# Side-chain swaps in an antibody Fv against adenosylcobinamide kinase

Target, adenosylcobinamide kinase from Bacillota: MVLVIGGTGSGKLDYVKSLGYSQEEIADGLIDGRSVVYHLQNIVFDDPDRAPELLDVLLEKEVVVCDEVGSGIIPLSARERQAREATGRLCIQLAKHASRVVRLVCGIPTVIKG

Starting Fv, numbered sequentially along each chain: VH: QVQLQESGPGLVAPSQSLSITCTVSGFSLKRNVVNWVRQPPGKGLEWLGMIGINFNTYYNSALKSRLSISKDNSKSQVFLKMNSLHTDDTARYYCARQQILYMDYWGQGTTVTVSS VL: DIVLTQSPASLSASVGETVTITCRASGNISNYLAWYQQKQGKSPQLLVYYASRLADGVPSRFSGSGSGTQYSLKINSLQPDDFGSYYCQHNYGLPLTFGGGTKLEIK

Computed backbone of the complex, before any changes:
């Protein structure tokens, strides 16, 4: 499994497509039999308590794409904080088991693991 | 707090069109997929179609020519339209959220009867 | 399209019995299978997802198993509240499909 992270609008989707995945192969905001999961942070946001249950399913994917989660300056609601924490913990576990981790900054991919 | 509620016409004549509105609360249509499912009286569940977060639509292969699904993110509403109704389209119509491995929240459904 | 063949179509059983319902897929669905219970006049309710995981609040007498194209729902020690209809559904790919259902009736 390859984990692709980066800020919103950092070029993550274009990078995944450059790996040879078509739009039809990308599950956007959901998890099904497709090999690429996109917008993982959105899946976690609406149900943060289930994030740990997703780990073993996501590890079987070819590519998992998630916005990079960090501390913000802007005040967040309790729900937004919970979702950010759950996403961050899940991404730590995904990165621990991933064969490769790629970070996008301004459309430039950097391999940070693997 | 997650809720879905269907609102439809109740009774419709054959050959006319059906329109059903699913109003959602407690979650965003910008981040969640919604499915449409129907159940004829005394029969099983039939998937009709879905609308993704990016407005892509997918339909039951047998019904595709008669179905249209759309949404309005700002109104938190998903719309189902079915043309050229037959009496066999009499059913309870549900909308359901699918974000992960299953349809986790279902509306209570609305009954549509197609009869002359 | 992946077709789900559910059997039996109907089943009569007594309280306290153990029953098994099967769902066969026309192609590999890699554990992307859910089981729903529907009581008369109600919306479907999730019992099992990802072939074998119990949904929150579902009694442990329900269990799902299987892999590939063959899946089962087992109900140990049937209770009066377990009578109703049961459906399998895959979310491996599009279109999504349901099994034909199993009506579980009191004997």
């Amino acid at each position: 499994m390859v984990l692709v992270i980066g800020g919103t609008g950092s070029g993550k989707l274009d990078y995944v497509k450059s790996l040879g995945y078509s739009q039809e192969e990308i599950a956007d905001g959901l998890i099904d039999g497709r090999s690429v999961v996109y917008h993982l942070q959105n899946i976690v946001f609406d149900d943060p308590d289930r994030a740990p249950e997703l780990l073993d399913v996501l590890l079987e994917k070819e590519v998992v794409v998630c916005d990079e989660v960090g501390s913000g300056i802007i005040p967040l609601s309790a729900r937004e904080r919970q979702a950010r924490e759950a996403t961050g913990r899940l991404c730590i576990q995904l990165a621990k088991h991933a064969s490769r981790v790629v970070r996008l900054v301004c459309g430039i991919p950097t391999v940070i693991k693997g | 707090q997650v809720q879905l509620q269907e609102s439809g016409p109740g009774l419709v004549a054959p050959s006319q069109s059906l329109s059903i509105t699913c109003t959602v609360s407690g979650f965003s249509l910008k981040r969640n997929v919604v499915n449409w499912v129907r159940q004829p009286p005394g029969k099983g569940l039939e998937w009709l179609g879905m609308i993704g977060i990016n407005f892509n639509t997918y339909y039951n292969s047998a019904l595709k020519s008669r179905l249209s699904i759309s949404k309005d993110n700002s109104k938190s509403q998903v719309f189902l339209k079915m043309n050229s109704l037959h009496t066999d389209d009499t059913a309870r119509y549900y909308c359901a959220r699918q974000q992960i491995l299953y349809m986790d929240y279902w509306g209570q459904g609305t009954t549509v009867t197609v009869s002359s | 399209d992946i077709v789900l063949t559910q059997s039996p179509a109907s089943l009569s059983a007594s309280v306290g019995e153990t029953v098994t319902i099967t769902c066969r897929a026309s192609g590999n669905i890699s554990n992307y299978l859910a089981w729903y219970q529907q009581k008369q006049g109600k919306s479907p309710q999730l019992l099992v997802y990802y072939a074998s995981r119990l949904a929150d609040g579902v009694p442990s007498r329900f269990s799902g198993s299987g892999s590939g194209t063959q899946y089962s729902l087992k109900i140990n020690s049937l209770q009066p509240d377990d009578f109703g209809s049961y459906y399998c559904q895959h979310n491996y790919g599009l279109p999504l499909t349901f099994g034909g259902g199993t009506k579980l009736e009191i004997k």

All structures and binding outcomes here were computed, and none was tested experimentally.

## Candidate 1: heavy Ile100→Ala

Heavy Ile100, in CDR-H3, rested against target Ile43 and Leu54. With alanine there, predicted binding was far stronger, and the candidate replaced the starting design as the template.

Ala100 contacted target Ile31 and made a backbone-to-backbone hydrogen bond with it, while heavy Arg97 gained contact with target Asp46. The smaller side chain probably let the loop approach closely enough for the backbones to pair.

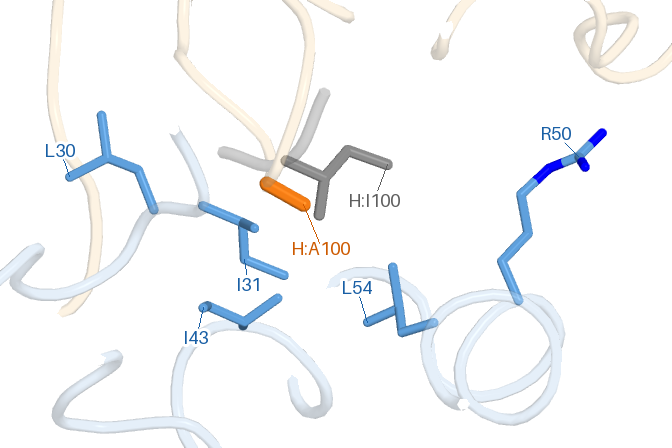
Heavy Ile100→Ala, with the old side chain gray, the new one orange, and target Ile31, Ile43 and Leu54 blue. The close-ups each come from a single predicted structure, whose polar contacts are dashed; some don't hold up in repeat predictions, and the text doesn't count them.

## Candidate 2: heavy Arg31→Ile

In CDR-H1, heavy Arg31 lay against target Asn42 and Phe45. The isoleucine candidate ranked lower than the template.

Ile31 touched the same residues, so the contacts did not explain the drop. A long, flexible side chain may suit this partly polar patch better.

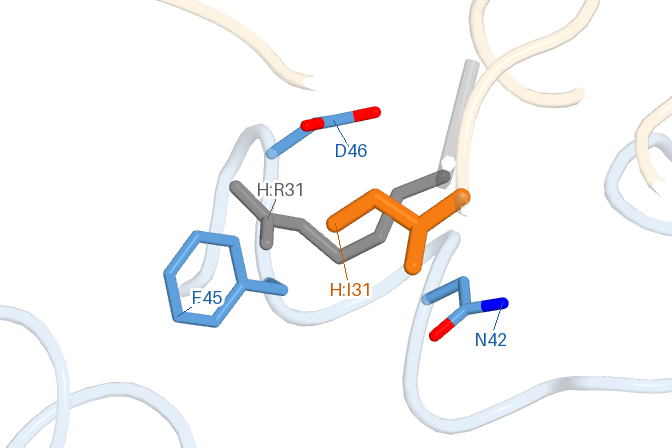
Heavy Arg31→Ile beside target Asn42, Phe45 and Asp46.

## Candidate 3: heavy Leu101→Val, light Tyr92→Phe

Heavy Leu101 in CDR-H3 touched target Ile31, and light Tyr92 in CDR-L3 sat against target Gly33, their backbones hydrogen-bonded. Computed binding went down with the two swaps.

Both new residues kept those contacts. Valine's shorter reach or the missing tyrosine hydroxyl could have mattered, but neither was tested alone.

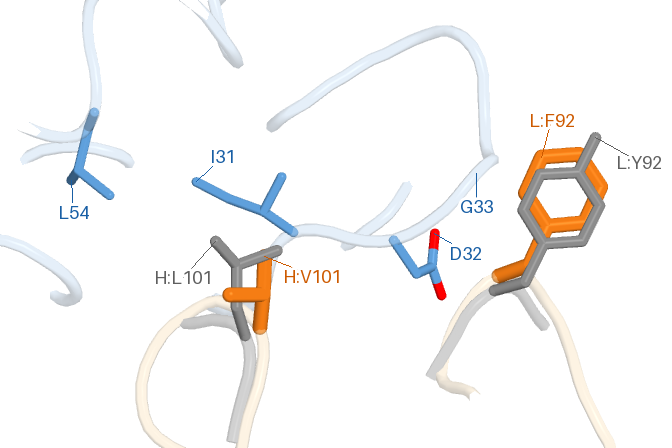
Heavy Leu101→Val and light Tyr92→Phe near target Ile31, Asp32 and Gly33.

## Candidate 4: heavy Asn32→Tyr, heavy Asn54→His

Heavy Asn32 in CDR-H1 hydrogen-bonded to target Asp46, while heavy Asn54 in CDR-H2 only grazed target Gln23 and Asp28. This pair ranked far worse than the template.

Tyr32 kept the bond and pressed against Asp46. His54 bonded to target Asp28 and touched Tyr38, and light Asn91 gained contacts with target Asp32 and Gly33. Heavy Arg97, however, lost its packing against Asp46, suggesting that added bulk disturbed that site.

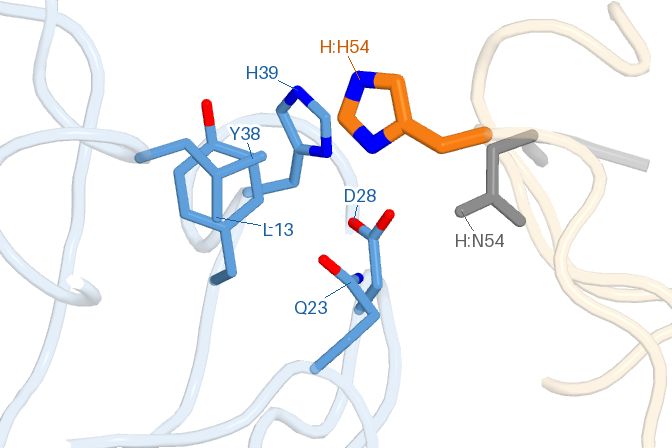
Heavy Asn54→His with target Gln23, Asp28 and Tyr38.

## Candidate 5: heavy Arg97→Glu, light Tyr50→Phe

Heavy Arg97 in CDR-H3 formed a salt bridge with target Asp46, and light Tyr50 in CDR-L2 leaned on target Val57. Predicted binding was weaker after the swaps.

Phe50 still met Val57, but Glu97 put a negative charge beside Asp46. Trading attraction for repulsion was the likelier cause, although the swaps were not separated.

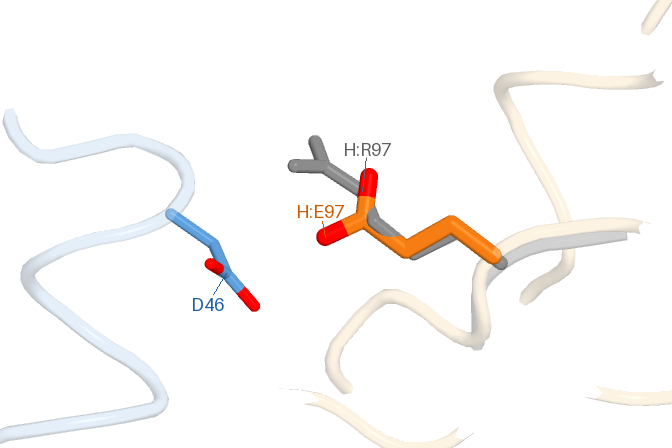
Heavy Arg97→Glu next to target Asp46.

## Candidate 6: light Tyr50→Glu

Light Tyr50, which contacted target Val57, was now swapped alone. The candidate ranked lower.

Glu50 only brushed target Glu53 and Val57, and light Arg53 lost its hydrogen bond to the Glu53 backbone. A carboxylate was presumably a poor partner for a valine flanked by acidic residues.

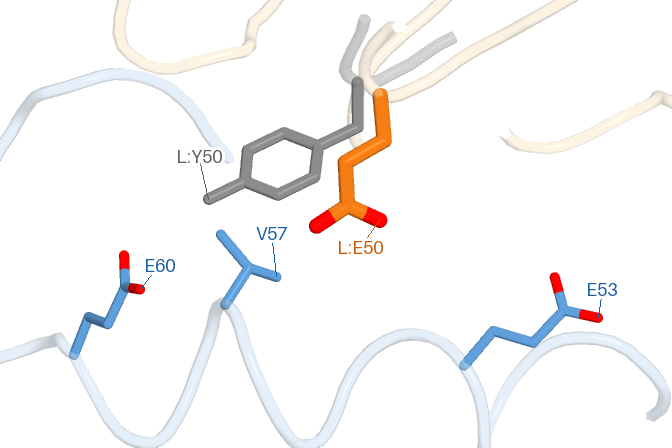
Light Tyr50→Glu with target Glu53, Val57 and Glu60.

## Candidate 7: heavy Tyr102→Phe, light Tyr92→Pro

In the template, heavy Tyr102 of CDR-H3 hydrogen-bonded to target Asp47, and light Tyr92 paired backbones with target Gly33. Computed binding went down sharply.

The Fv adopted a different pose, with Pro92 against target Asp14 and Phe102 lacking a consistent partner. Proline has no backbone NH and phenylalanine no hydroxyl, so either swap could have removed an anchor.

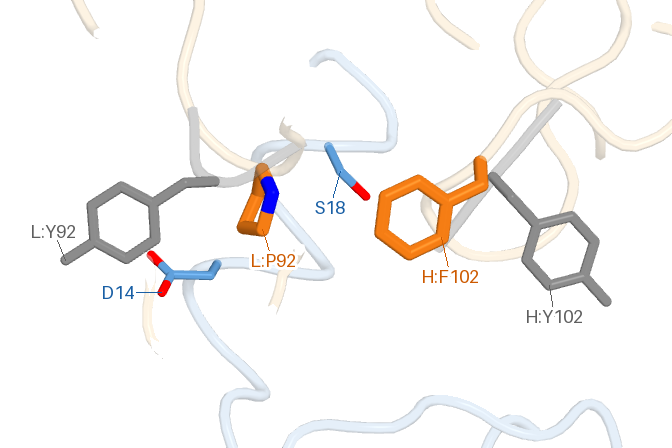
Light Tyr92→Pro and heavy Tyr102→Phe, with the old binder overlaid on the new pose and target Asp14 and Ser18 drawn.

## Candidate 8: light Tyr49→Arg, light Tyr50→Phe

Light Tyr49, a framework residue, lay against target Arg50 and hydrogen-bonded to it and to Glu53. Light Tyr50 touched target Val57. The double swap ranked worse.

Arg49 made a salt bridge with Glu53 but also sat near target Arg50, where repulsion may have outweighed that gain. Phe50 kept its contact, and heavy Arg97 lost its packing against target Asp46.

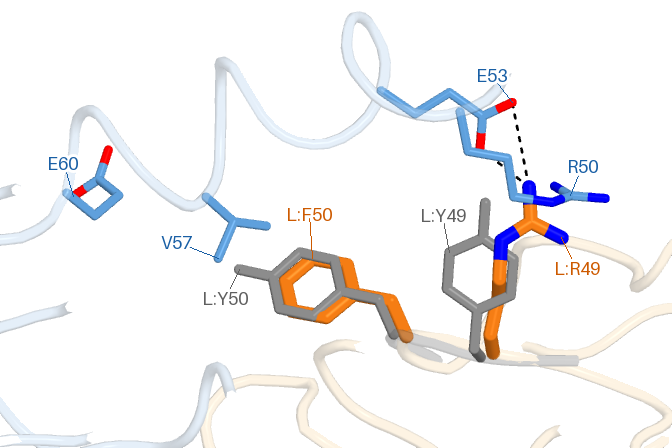
Light Tyr49→Arg and Tyr50→Phe facing target Arg50, Glu53 and Val57.

## Candidate 9: heavy Asn54→Ser, heavy Gln99→Tyr

Heavy Asn54 skimmed target Gln23 and Asp28, and heavy Gln99 in CDR-H3 hydrogen-bonded to the backbone of target Ile43. The candidate ranked higher, and both swaps entered the template.

Tyr99 spread across target Ile43, Asp46, Asp47 and Arg50, whereas Ser54 hardly reached Asp28. The ring's broad packing was the more plausible source of the gain, though it was not isolated. Light Asp56 also came near the like-charged target Glu53.

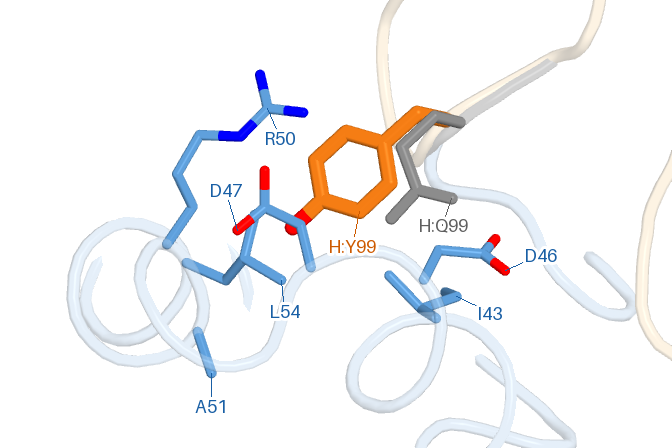
Heavy Gln99→Tyr among target Ile43, Asp46, Asp47 and Arg50.

## Candidate 10: light Tyr32→Asn

Light Tyr32 in CDR-L1 covered target Ile31, Asp32 and Gly33, hydrogen-bonding to the Asp32 backbone and to Lys61. Asparagine made predicted binding much weaker.

Asn32 kept only faint contact with Asp32 and Gly33. It was apparently too short to cover the loop or reach the lysine.

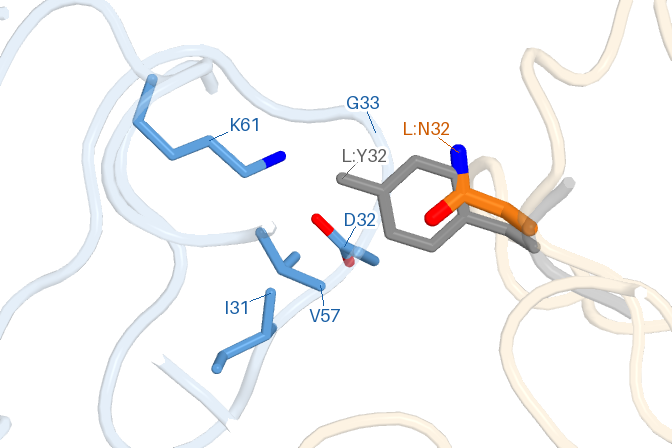
Light Tyr32→Asn beside target Ile31, Asp32, Gly33 and Lys61.

## Candidate 11: heavy Tyr99→Pro, light Tyr32→Phe

Heavy Tyr99 contacted target Ile43, Asp46, Asp47 and Arg50, while light Tyr32 bridged the target's Ile31–Gly33 loop and Lys61. The combination ranked far lower.

The pose shifted. Phe32 kept the packing without the hydrogen bonds, and Pro99 scarcely met the target. Heavy Arg97 and Gln98 lost their holds on target Asp46 and Leu30, respectively. Proline may have distorted CDR-H3, with the lost hydroxyl adding to the cost.

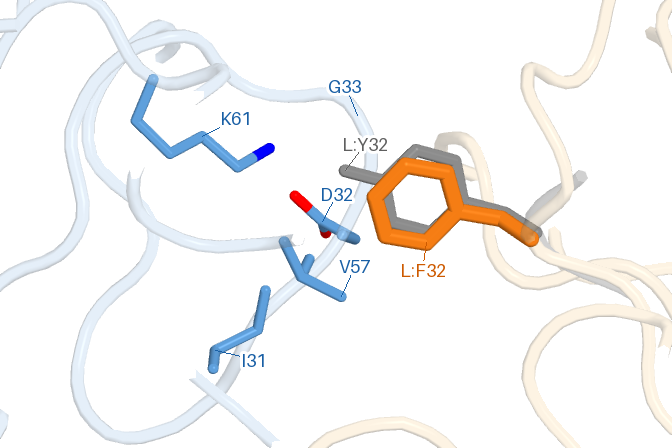
Light Tyr32→Phe with target Ile31, Asp32, Gly33 and Lys61.

## Candidate 12: light Leu94→Phe

Light Leu94 in CDR-L3 made glancing contact with target Arg34. Computed binding stayed about level, and the template was kept.

Phe94 remained marginal, near target Asp32 and Arg34, which suggested a peripheral position. Heavy Met50 gained contact with target Leu30 and heavy Tyr58 bonded to Arg34, without evident benefit.

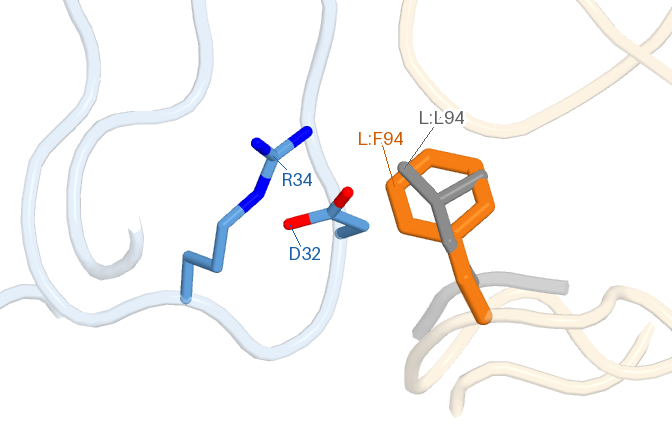
Light Leu94→Phe near target Asp32 and Arg34.

## Candidate 13: heavy Asp104→Pro, light Tyr50→Trp

Heavy Asp104 in CDR-H3 held a salt bridge with target Arg50, and light Tyr50 rested on target Val57. This candidate ranked much worse.

The Fv could not be placed reliably, leaving no contacts to interpret. A lost salt bridge, a constrained loop and an oversized ring were all possible causes.

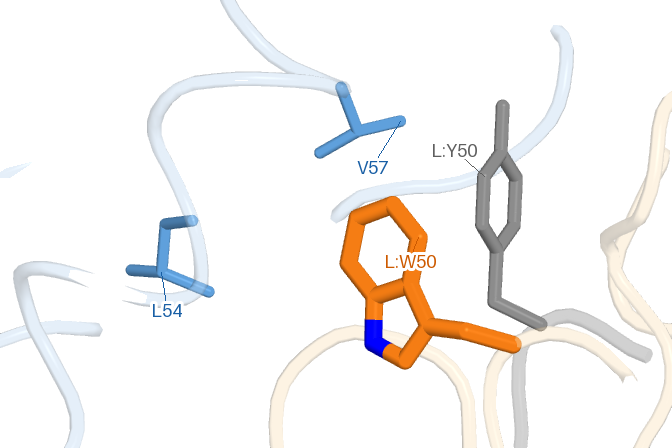
Light Tyr50→Trp with target Leu54 and Val57.

## Candidate 14: heavy Leu101→Ile, light Asp56→Leu

Heavy Leu101 touched target Ile31, and light Asp56 in CDR-L2 lay near the similarly charged target Glu53. Predicted binding came out weaker.

Ile101 still touched Ile31, and Leu56 removed the like-charge pairing without finding a partner. The contacts offered no clear explanation, though position 101 may disfavor β-branching, which isoleucine shares with the earlier valine.

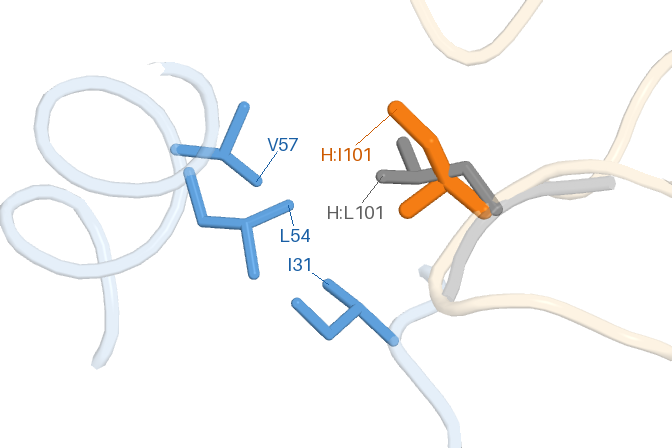
Heavy Leu101→Ile among target Ile31, Leu54 and Val57.

## Candidate 15: heavy Asn32→Ser, light Gly93→Ser

Heavy Asn32 hydrogen-bonded to target Asp46, while light Gly93 in CDR-L3 had no lasting target contact. Computed binding went up, and this became the template.

Ser32 kept the bond, and Ser93 stayed unengaged. Heavy Met50 and Ile53 gained contact with target Leu30 and Asn42, respectively, and heavy Ser54 bonded to target Asp28. The shorter residue at heavy 32 perhaps let CDR-H2 settle closer, but either swap could have contributed.

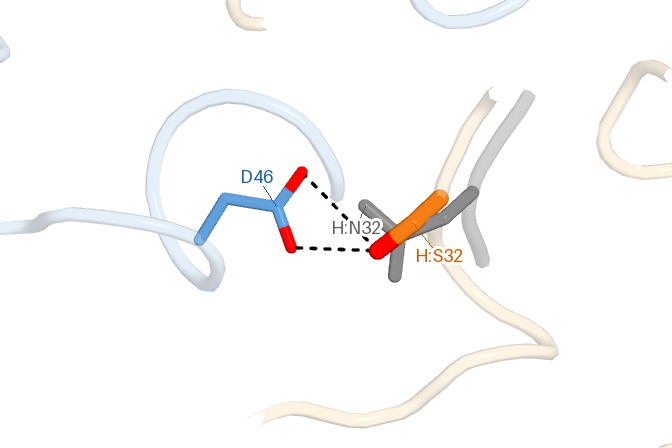
Heavy Asn32→Ser beside target Asp46.

## Candidate 16: heavy Ile53→Arg, heavy Leu101→Gly

Heavy Ile53 in CDR-H2 sat against target Asn42, and heavy Leu101 now reached target Ile31 and Val57. With these swaps the design ranked far lower.

No dependable binding geometry emerged. Glycine may have emptied a hydrophobic contact and loosened CDR-H3, or arginine may have fitted poorly.

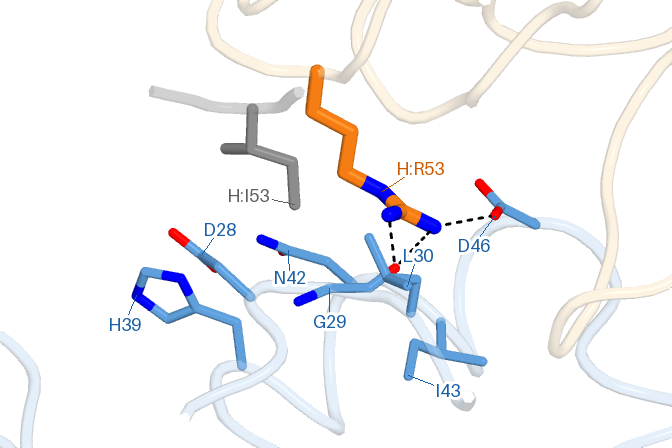
Heavy Ile53→Arg with target Asp28, His39 and Asn42.

## The resulting design

Candidate 15 was the best overall and ranked far higher than the start. It carried heavy Asn32→Ser, Asn54→Ser, Gln99→Tyr and Ile100→Ala, plus light Gly93→Ser, and its interface was predicted with confidence.

Final Fv: VH: QVQLQESGPGLVAPSQSLSITCTVSGFSLKRSVVNWVRQPPGKGLEWLGMIGISFNTYYNSALKSRLSISKDNSKSQVFLKMNSLHTDDTARYYCARQYALYMDYWGQGTTVTVSS VL: DIVLTQSPASLSASVGETVTITCRASGNISNYLAWYQQKQGKSPQLLVYYASRLADGVPSRFSGSGSGTQYSLKINSLQPDDFGSYYCQHNYSLPLTFGGGTKLEIK

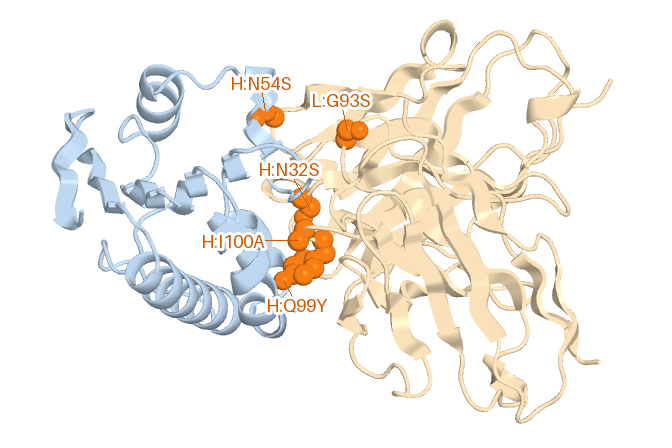
The whole final complex, with the target pale blue, the binder pale orange and side chains differing from the start as orange spheres.

## What the predictions favored

CDR-H3 carried much of the modelled interface. The clearest preference was for small alanine over isoleucine at heavy 100, where the backbone paired with target Ile31. Evidence from paired swaps also favored a broad aromatic ring at heavy 99, leucine at heavy 101, and complementary charges: heavy Arg97 opposite target Asp46 and heavy Asp104 opposite target Arg50. Small polar residues at heavy 32 and 54 accompanied gains, whereas bulky ones accompanied a large loss.

On the light chain, the predictions favored tyrosine at 32, spanning the target's Ile31–Gly33 loop and Lys61, and at 50, covering target Val57. The best design also kept the backbone bond between light Tyr92 and target Gly33.

The changes to avoid were shortening light Tyr32, replacing heavy Arg31 with isoleucine, and placing acids at heavy 97 or light 50, or arginine at light 49. Every candidate that put proline or glycine into a contacting CDR3 position ranked far lower, though each carried a second swap.